# Substitutions in a minibinder against a DUF4351 domain-containing protein

The target was a DUF4351 domain-containing protein from Cyanophyceae.

Target sequence: MIRRIFREGMMRESVIYQEILEEGEEIGIIKGERSLVLLLLEQRVGKLSQIERDRISTLSLERLEALALALLDFSSMANLTTWLEQEEA

Starting binder sequence: SSVTIREFEVDGYKVMAVIMRDRRRVQALFLFKRPGETANHVINIYAPADDPYATPDGLIDTFERLLKKLKEPGSITISLKEARRLAQ

Computed backbone of the complex, before any changes:
Amino acid sequence: MIRRIFREGMMRESVIYQEILEEGEEIGIIKGERSLVLLLLEQRVGKLSQIERDRISTLSLERLEALALALLDFSSMANLTTWLEQEEA
Amino acid sequence: SSVTIREFEVDGYKVMAVIMRDRRRVQALFLFKRPGETANHVINIYAPADDPYATPDGLIDTFERLLKKLKEPGSITISLKEARRLAQ
Repeated sequence: MIRRIFREGMMRESVIYQEILEEGEEIGIIKGERSLVLLLLEQRVGKLSQIERDRISTLSLERLEALALALLDFSSMANLTTWLEQEEA
Repeated sequence: SSVTIREFEVDGYKVMAVIMRDRRRVQALFLFKRPGETANHVINIYAPADDPYATPDGLIDTFERLLKKLKEPGSITISLKEARRLAQ
């Protein structure tokens, strides 16, 4: 869900959907957000292996946003590894 | 294409802004939280590349003004045009 409500009611108002032919734009915005999180992550912890990129690409948008917020405190690959282990538990 | 990353603080929030521009569009992801919070605070602003306000400084200014209007920020995705309207 791309327009995460800051209150639950935002999706119900349909105002978000009125003026746009939304399908292509929303898909592009979601892909853009995922790409930006990956760029930030690689800046913080270094180049990701394909296994790590694949793991991160399967996260829901909400979990990817949680990872992005955790990156504010990351300084190394070990922080990422620890975070990913906790997600699997 | 180009990527700009900014770190700053506003209203007690630690903020990371990741801004990407290519020939067609700009997209800015603002990640923010206060120390000790675990809530997802993400504002994702997008715009056409030719929008005169879609510069790093313009996007950050819009984010800061929007944040002051939102009493309880959460996660939203919004166009720069609409964000500027709400931030007035």

Every structure and every effect on binding described here was a computational prediction, not a measurement.

## Candidate 1: p.Asn40Tyr

The substitution p.Asn40Tyr replaced a binder loop residue that hydrogen-bonded to the backbone of target Glu62 and rested against target Leu69. The predicted hold on the target became far looser. The candidate could not be placed with confidence, perhaps because the loop had no room for a ring. The starting design remained the baseline.

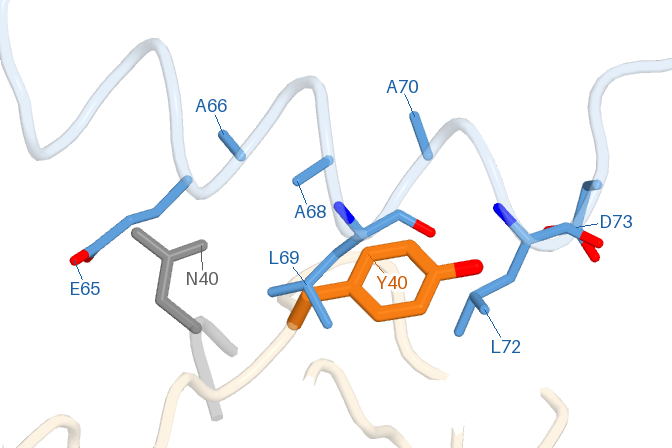
Binder p.Asn40Tyr laid onto the earlier pose near target Glu65, Leu69 and Asp73, with the old side chain gray, the new one orange and target residues blue. The close-ups each come from a single predicted structure, whose polar contacts are dashed; only those that persist from model to model count as bonds in the text.

## Candidate 2: p.Lys14Asp

In the binder's second strand, p.Lys14Asp reversed the charge of a residue that grazed target Leu72. The model indicated a much weaker interface, and the baseline stood. No reliable pose emerged, but repulsion from nearby target Asp73 was a plausible cause.

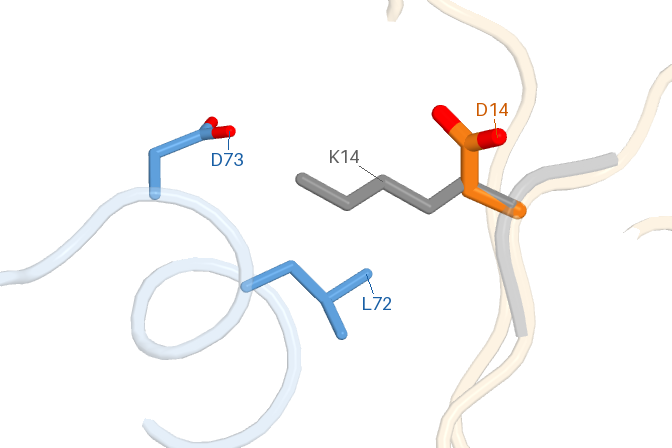
Binder p.Lys14Asp laid onto the earlier pose, beside target Leu72 and Asp73.

## Candidate 3: p.Val18Gly

Also in the second strand, p.Val18Gly removed a side chain that lay against target Leu36 and Leu40. The computed call was far better, and this candidate became the baseline.

Gly18 hardly reached those leucines, but the binder shifted. Its Met16 gained contact with target Gln43 and Arg44, and its Arg25 bonded to the backbone of target Gly28, although its Leu31 left target Leu69. Valine had probably propped the sheet away from the target helix.

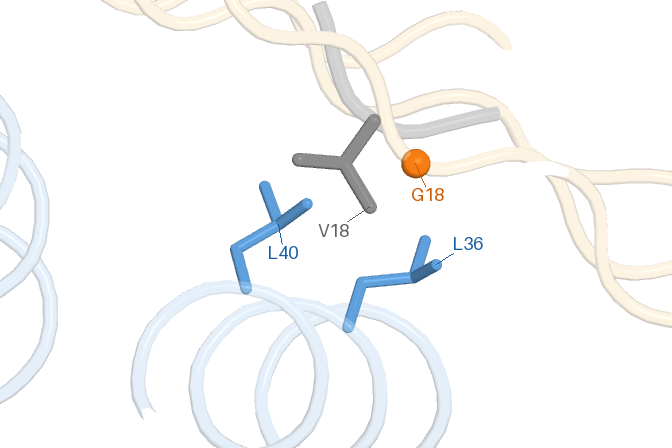
Binder p.Val18Gly opposite target Leu36 and Leu40.

## Candidate 4: p.Asn40Gly and p.Lys81Ser

Here p.Asn40Gly trimmed the loop residue, which now touched target Leu69 and bonded to its backbone, while p.Lys81Ser changed a binder helix residue with no steady target contact. Put simply, the pair was predicted to make the binder stick more tightly, and both were carried forward.

Binder Gly40 only brushed Leu69. Binder Asn44 gained a hydrogen bond to target Glu33, while contacts with target Arg3 and Phe6 disappeared. A smaller, more flexible loop residue may have eased the fit, though neither substitution was tested alone.

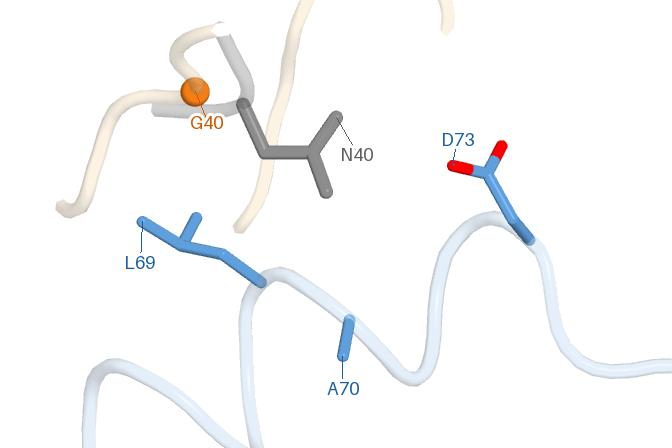
Binder p.Asn40Gly near target Leu69, Ala70 and Asp73.

## Candidate 5: p.Gly18Trp and p.Gly40Tyr

The substitutions p.Gly18Trp and p.Gly40Tyr replaced glycines that skimmed the target, the former at Leu36 and Leu40 and the latter at Leu69. The modelled hold was far looser, so neither was kept. There was no trustworthy pose to inspect. Crowding seemed likely, but tyrosine at position 40 had already been harmful alone, leaving tryptophan's share unknown.

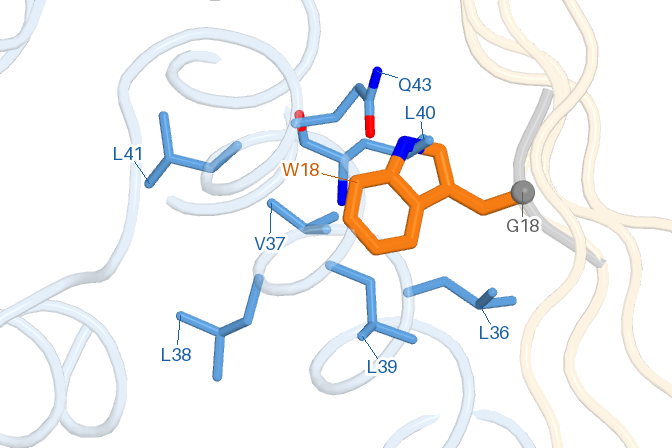
Binder p.Gly18Trp laid onto the earlier pose, near target Leu36, Leu39 and Leu40.

## Candidate 6: p.Gly40Ile

With p.Gly40Ile, a branched hydrophobic residue replaced the loop glycine that lightly touched target Leu69. According to the model, this greatly weakened the interface, and glycine stayed.

Isoleucine did pack against Leu69, but binder Ser75 lost its hydrogen bond to target Glu65. The added bulk or stiffer backbone may have disturbed the fit beyond the loop, outweighing the local packing.

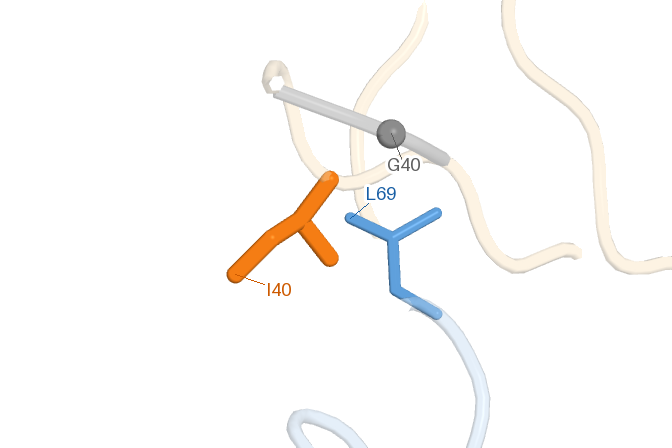
Binder p.Gly40Ile beside target Leu69, with the old binder laid onto the new pose.

## Candidate 7: p.Ile19Leu and p.Arg25Lys

In the second strand, p.Ile19Leu changed a residue in marginal contact with target Leu36. In the third, p.Arg25Lys changed one that touched target Gly28 and bonded to its backbone. The prediction showed essentially no difference, and the baseline was retained. Leucine remained peripheral and lysine kept the hydrogen bond, suggesting that these similar side chains did much the same jobs.

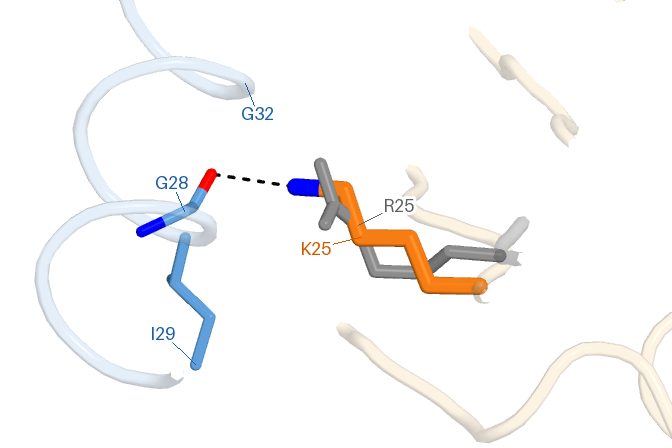
Binder p.Arg25Lys near target Gly28, Ile29 and Gly32.

## Candidate 8: p.Leu31Met and p.Tyr46Ile

The substitution p.Leu31Met altered a third-strand residue nestled among target Leu40, Ala68, Leu71 and Leu72, while p.Tyr46Ile altered a fourth-strand residue lying on target Ile29. The binder was expected to stick about as before, and neither was adopted.

Methionine kept those partners except Leu72, and isoleucine still met Ile29. As the pose shifted, binder Lys14 gained a salt bridge to target Asp73, but some packing elsewhere was lost. Gains and losses may have cancelled.

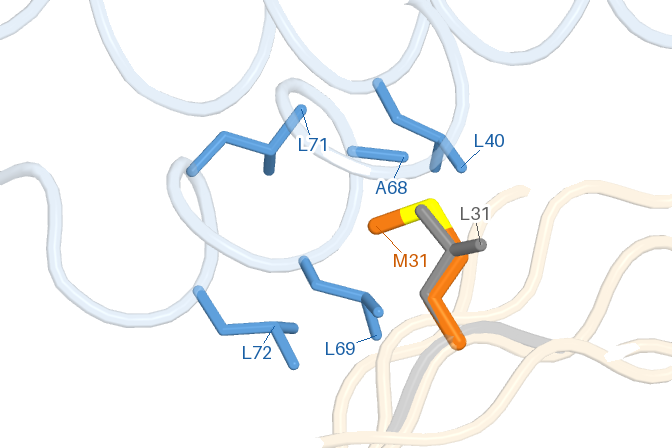
Binder p.Leu31Met among target Leu40, Ala68, Leu71 and Leu72, with the old binder laid onto the new pose.

## Candidate 9: p.Gln27Ile and p.Lys33Arg

Both p.Gln27Ile and p.Lys33Arg lay in the third strand. The glutamine had bonded to the backbone of target Ile29 and touched target Ile29, Gly32 and Leu36; the lysine had leaned on target Leu72 and paired with target Asp73. The computed hold was neither tighter nor looser, leaving the baseline unchanged.

In a shifted pose, isoleucine preserved the packing without the hydrogen bond. Arginine kept lysine's contacts and bonded to the backbone of target Leu69, possibly compensating.

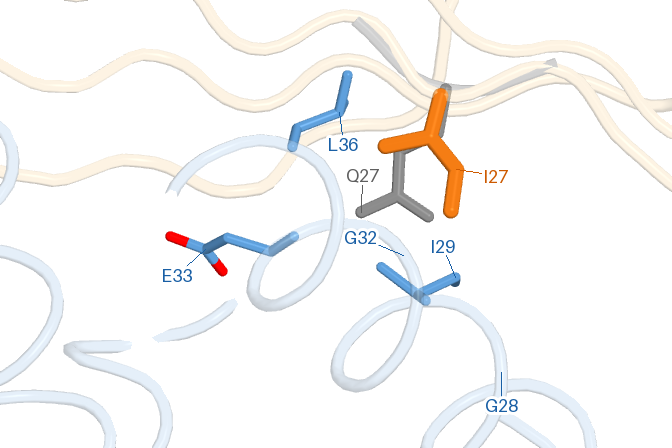
Binder p.Gln27Ile near target Ile29, Gly32 and Leu36, with the old binder laid onto the new pose.

## Candidate 10: p.Phe32Ala and p.Thr77Lys

This candidate combined p.Phe32Ala in the third strand with p.Thr77Lys in the fifth. The old residues had only glanced off target Leu72 and Ile29, respectively. The model reported a stronger interface, and both entered the baseline.

Binder Ala32 made little contact, whereas binder Lys77 formed salt bridges with target Glu33 and Glu65. Binder Lys14 also engaged target Asp73 and the backbone of target Leu72, despite nearing the like charge of target Arg44. Better charge pairing was a reasonable explanation, but the substitutions' contributions were not separated.

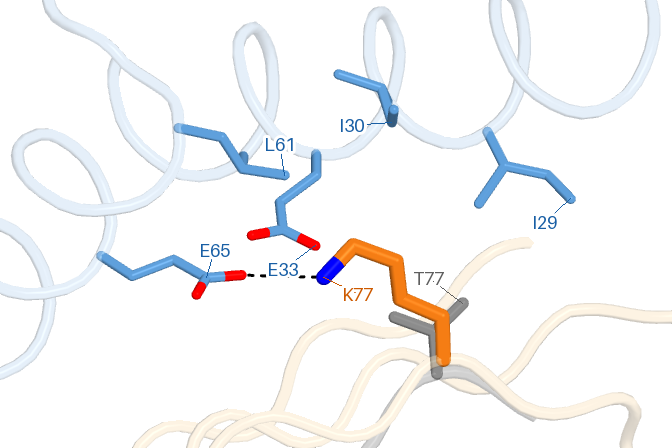
Binder p.Thr77Lys near target Ile29, Glu33 and Glu65.

## Candidate 11: p.Gly18Ala and p.Val42Ile

Here p.Gly18Ala added a methyl group where the binder scarcely met target Leu36 and Leu40, and p.Val42Ile enlarged a fourth-strand residue resting on target Glu65 and Leu69. The computed verdict was no real difference, so the baseline stood.

Alanine packed against both leucines, and isoleucine kept valine's partners. Position 18 apparently had room for a methyl group, even though valine had been unfavorable.

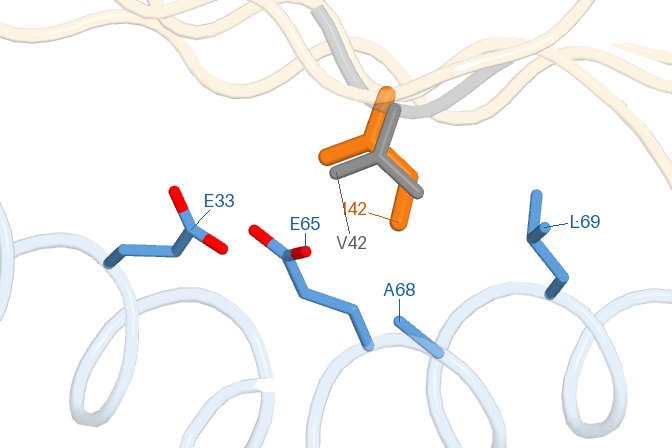
Binder p.Val42Ile near target Glu65, Ala68 and Leu69.

## Candidate 12: p.Lys77Phe

The substitution p.Lys77Phe removed the binder charge that paired with target Glu33 and Glu65. In the prediction, the binder stuck much as before, and lysine was retained.

Phenylalanine lay against target Ile29 and Glu33, while binder Ile76 and Leu86 reached target Phe6. Packing seemed able to replace the salt bridges, whose net benefit can be modest because charged groups must shed water to pair.

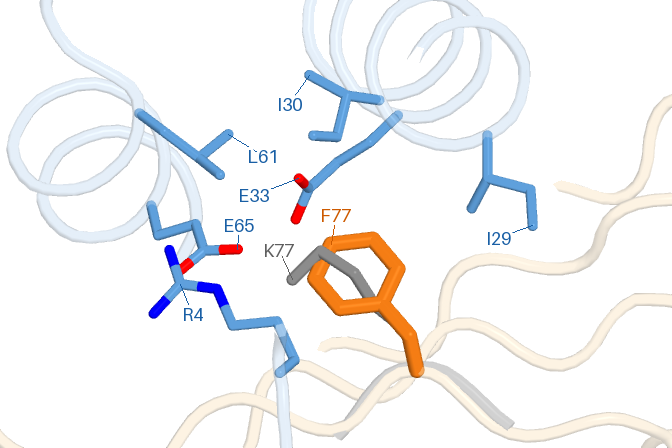
Binder p.Lys77Phe near target Ile29, Glu33 and Glu65, with the old binder laid onto the new pose.

## Candidate 13: p.Lys14Tyr and p.Gly40Val

With p.Lys14Tyr, the binder gave up a lysine that sat near target Arg44 and bonded to target Asp73 and the Leu72 backbone. Alongside it, p.Gly40Val replaced the glycine grazing target Leu69. The predicted hold was looser, and the pair was dropped.

Tyrosine hydrogen-bonded to Arg44 and touched Leu72, and valine met Leu69, but binder Glu7 lost its salt bridge to Arg44. Given the earlier isoleucine result, a branched residue in the loop was the likelier cause.

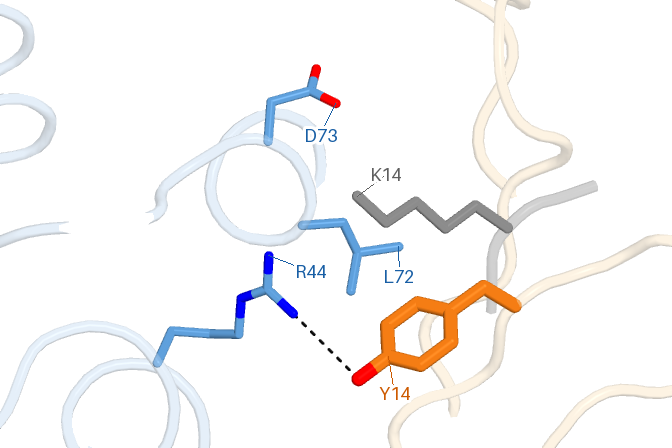
Binder p.Lys14Tyr near target Arg44, Leu72 and Asp73.

## Candidate 14: p.Gln27Glu and p.Leu29Val

In the third strand, p.Gln27Glu put a charge on the residue bonded to the backbone of target Ile29, and p.Leu29Val shortened one touching target Glu33, Leu36 and Val37. The model called it about even, and the baseline remained.

Glutamate's modelled hydrogen bond went to the backbone of target Glu33 instead, and it lost Leu36; valine lost Val37. The remaining packing along this target helix apparently sufficed.

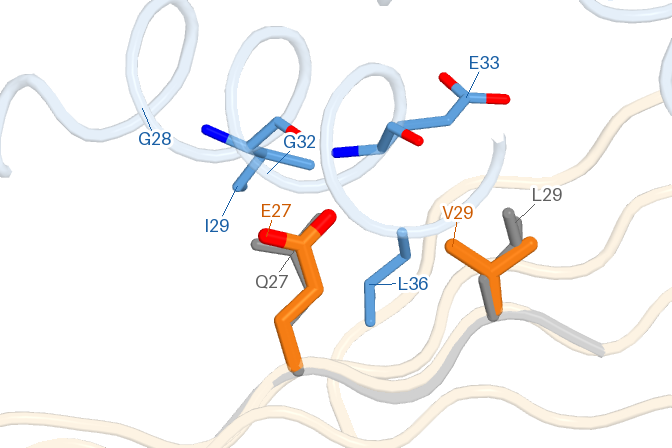
Binder p.Gln27Glu and p.Leu29Val near target Ile29, Gly32, Glu33 and Leu36, with the old binder laid onto the new pose.

## Candidate 15: p.Lys14Tyr and p.Leu29Val

This candidate paired p.Lys14Tyr, at the lysine engaging target Leu72 and Asp73, with p.Leu29Val, at the leucine against target Glu33, Leu36 and Val37. Put simply, predicted binding stayed about the same, and neither was kept.

Tyrosine again bonded to target Arg44 and touched Leu72, while valine retained Glu33 and Leu36. Tolerance of tyrosine here pointed further toward p.Gly40Val as the liability in candidate 13.

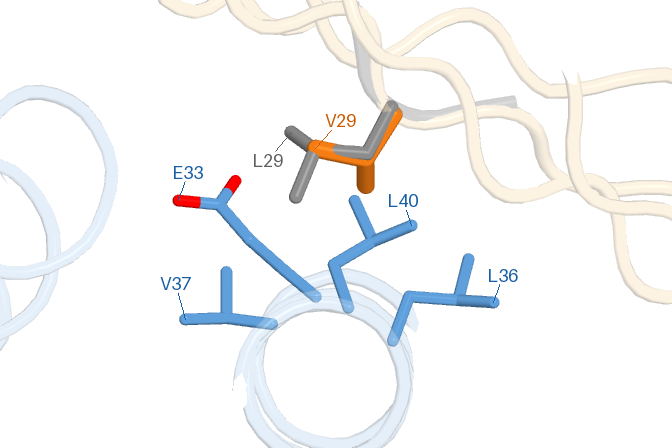
Binder p.Leu29Val near target Glu33, Leu36 and Val37.

## Candidate 16: p.Met16Tyr and p.Lys77His

The substitution p.Met16Tyr replaced a second-strand residue lying across target Leu40, Gln43 and Arg44, while p.Lys77His replaced the partner of target Glu33 and Glu65. The modelled hold neither tightened nor loosened appreciably, so the baseline stayed.

Tyrosine bonded to the backbone of Leu40 and contacted target Leu40, Arg44, Leu71 and Leu72. Histidine hydrogen-bonded to Glu33 and touched target Ile29 and Ile30. These interactions may have offset the lost salt bridges.

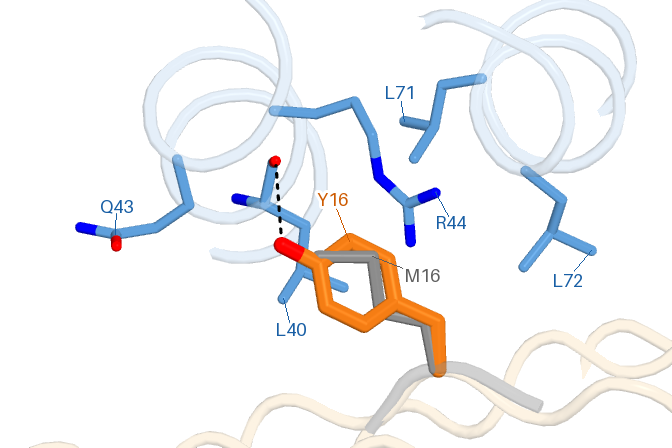
Binder p.Met16Tyr among target Leu40, Gln43, Arg44, Leu71 and Leu72.

## What the predictions favored

The best design was candidate 10, predicted to bind far better than the start. It carried p.Val18Gly, p.Phe32Ala, p.Asn40Gly, p.Thr77Lys and p.Lys81Ser.

Final binder sequence: SSVTIREFEVDGYKVMAGIMRDRRRVQALFLAKRPGETAGHVINIYAPADDPYATPDGLIDTFERLLKKLKEPGSIKISLSEARRLAQ

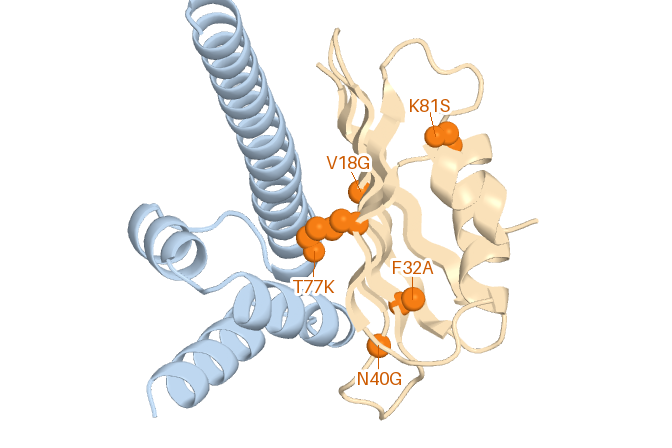
The final complex, with the target pale blue, the binder pale orange and side chains differing from the start as orange spheres.

The predictions favored a binder sheet fitted closely against the target's helices. Hydrophobic side chains at binder positions 5, 16, 20, 29 and 31 covered the patch around target Leu36, Leu40, Leu71 and Leu72, flanked by binder Val42 on target Leu69 and binder Tyr46 on target Ile29. The swaps tried among these residues were tolerated without gain.

Around that core, binder Glu7 paired with target Arg44, binder Lys14 and Lys33 with target Asp73, and binder Asn44, Ser75 and Lys77 with the acidic patch of target Glu33 and Glu65. Position 77 also accepted phenylalanine or histidine, and position 14 accepted tyrosine.

Above all, the predictions favored small residues where the fit appeared tight: glycine or alanine at binder position 18, and glycine at 40. They argued against valine at 18, branched or aromatic side chains at 40, and aspartate at 14.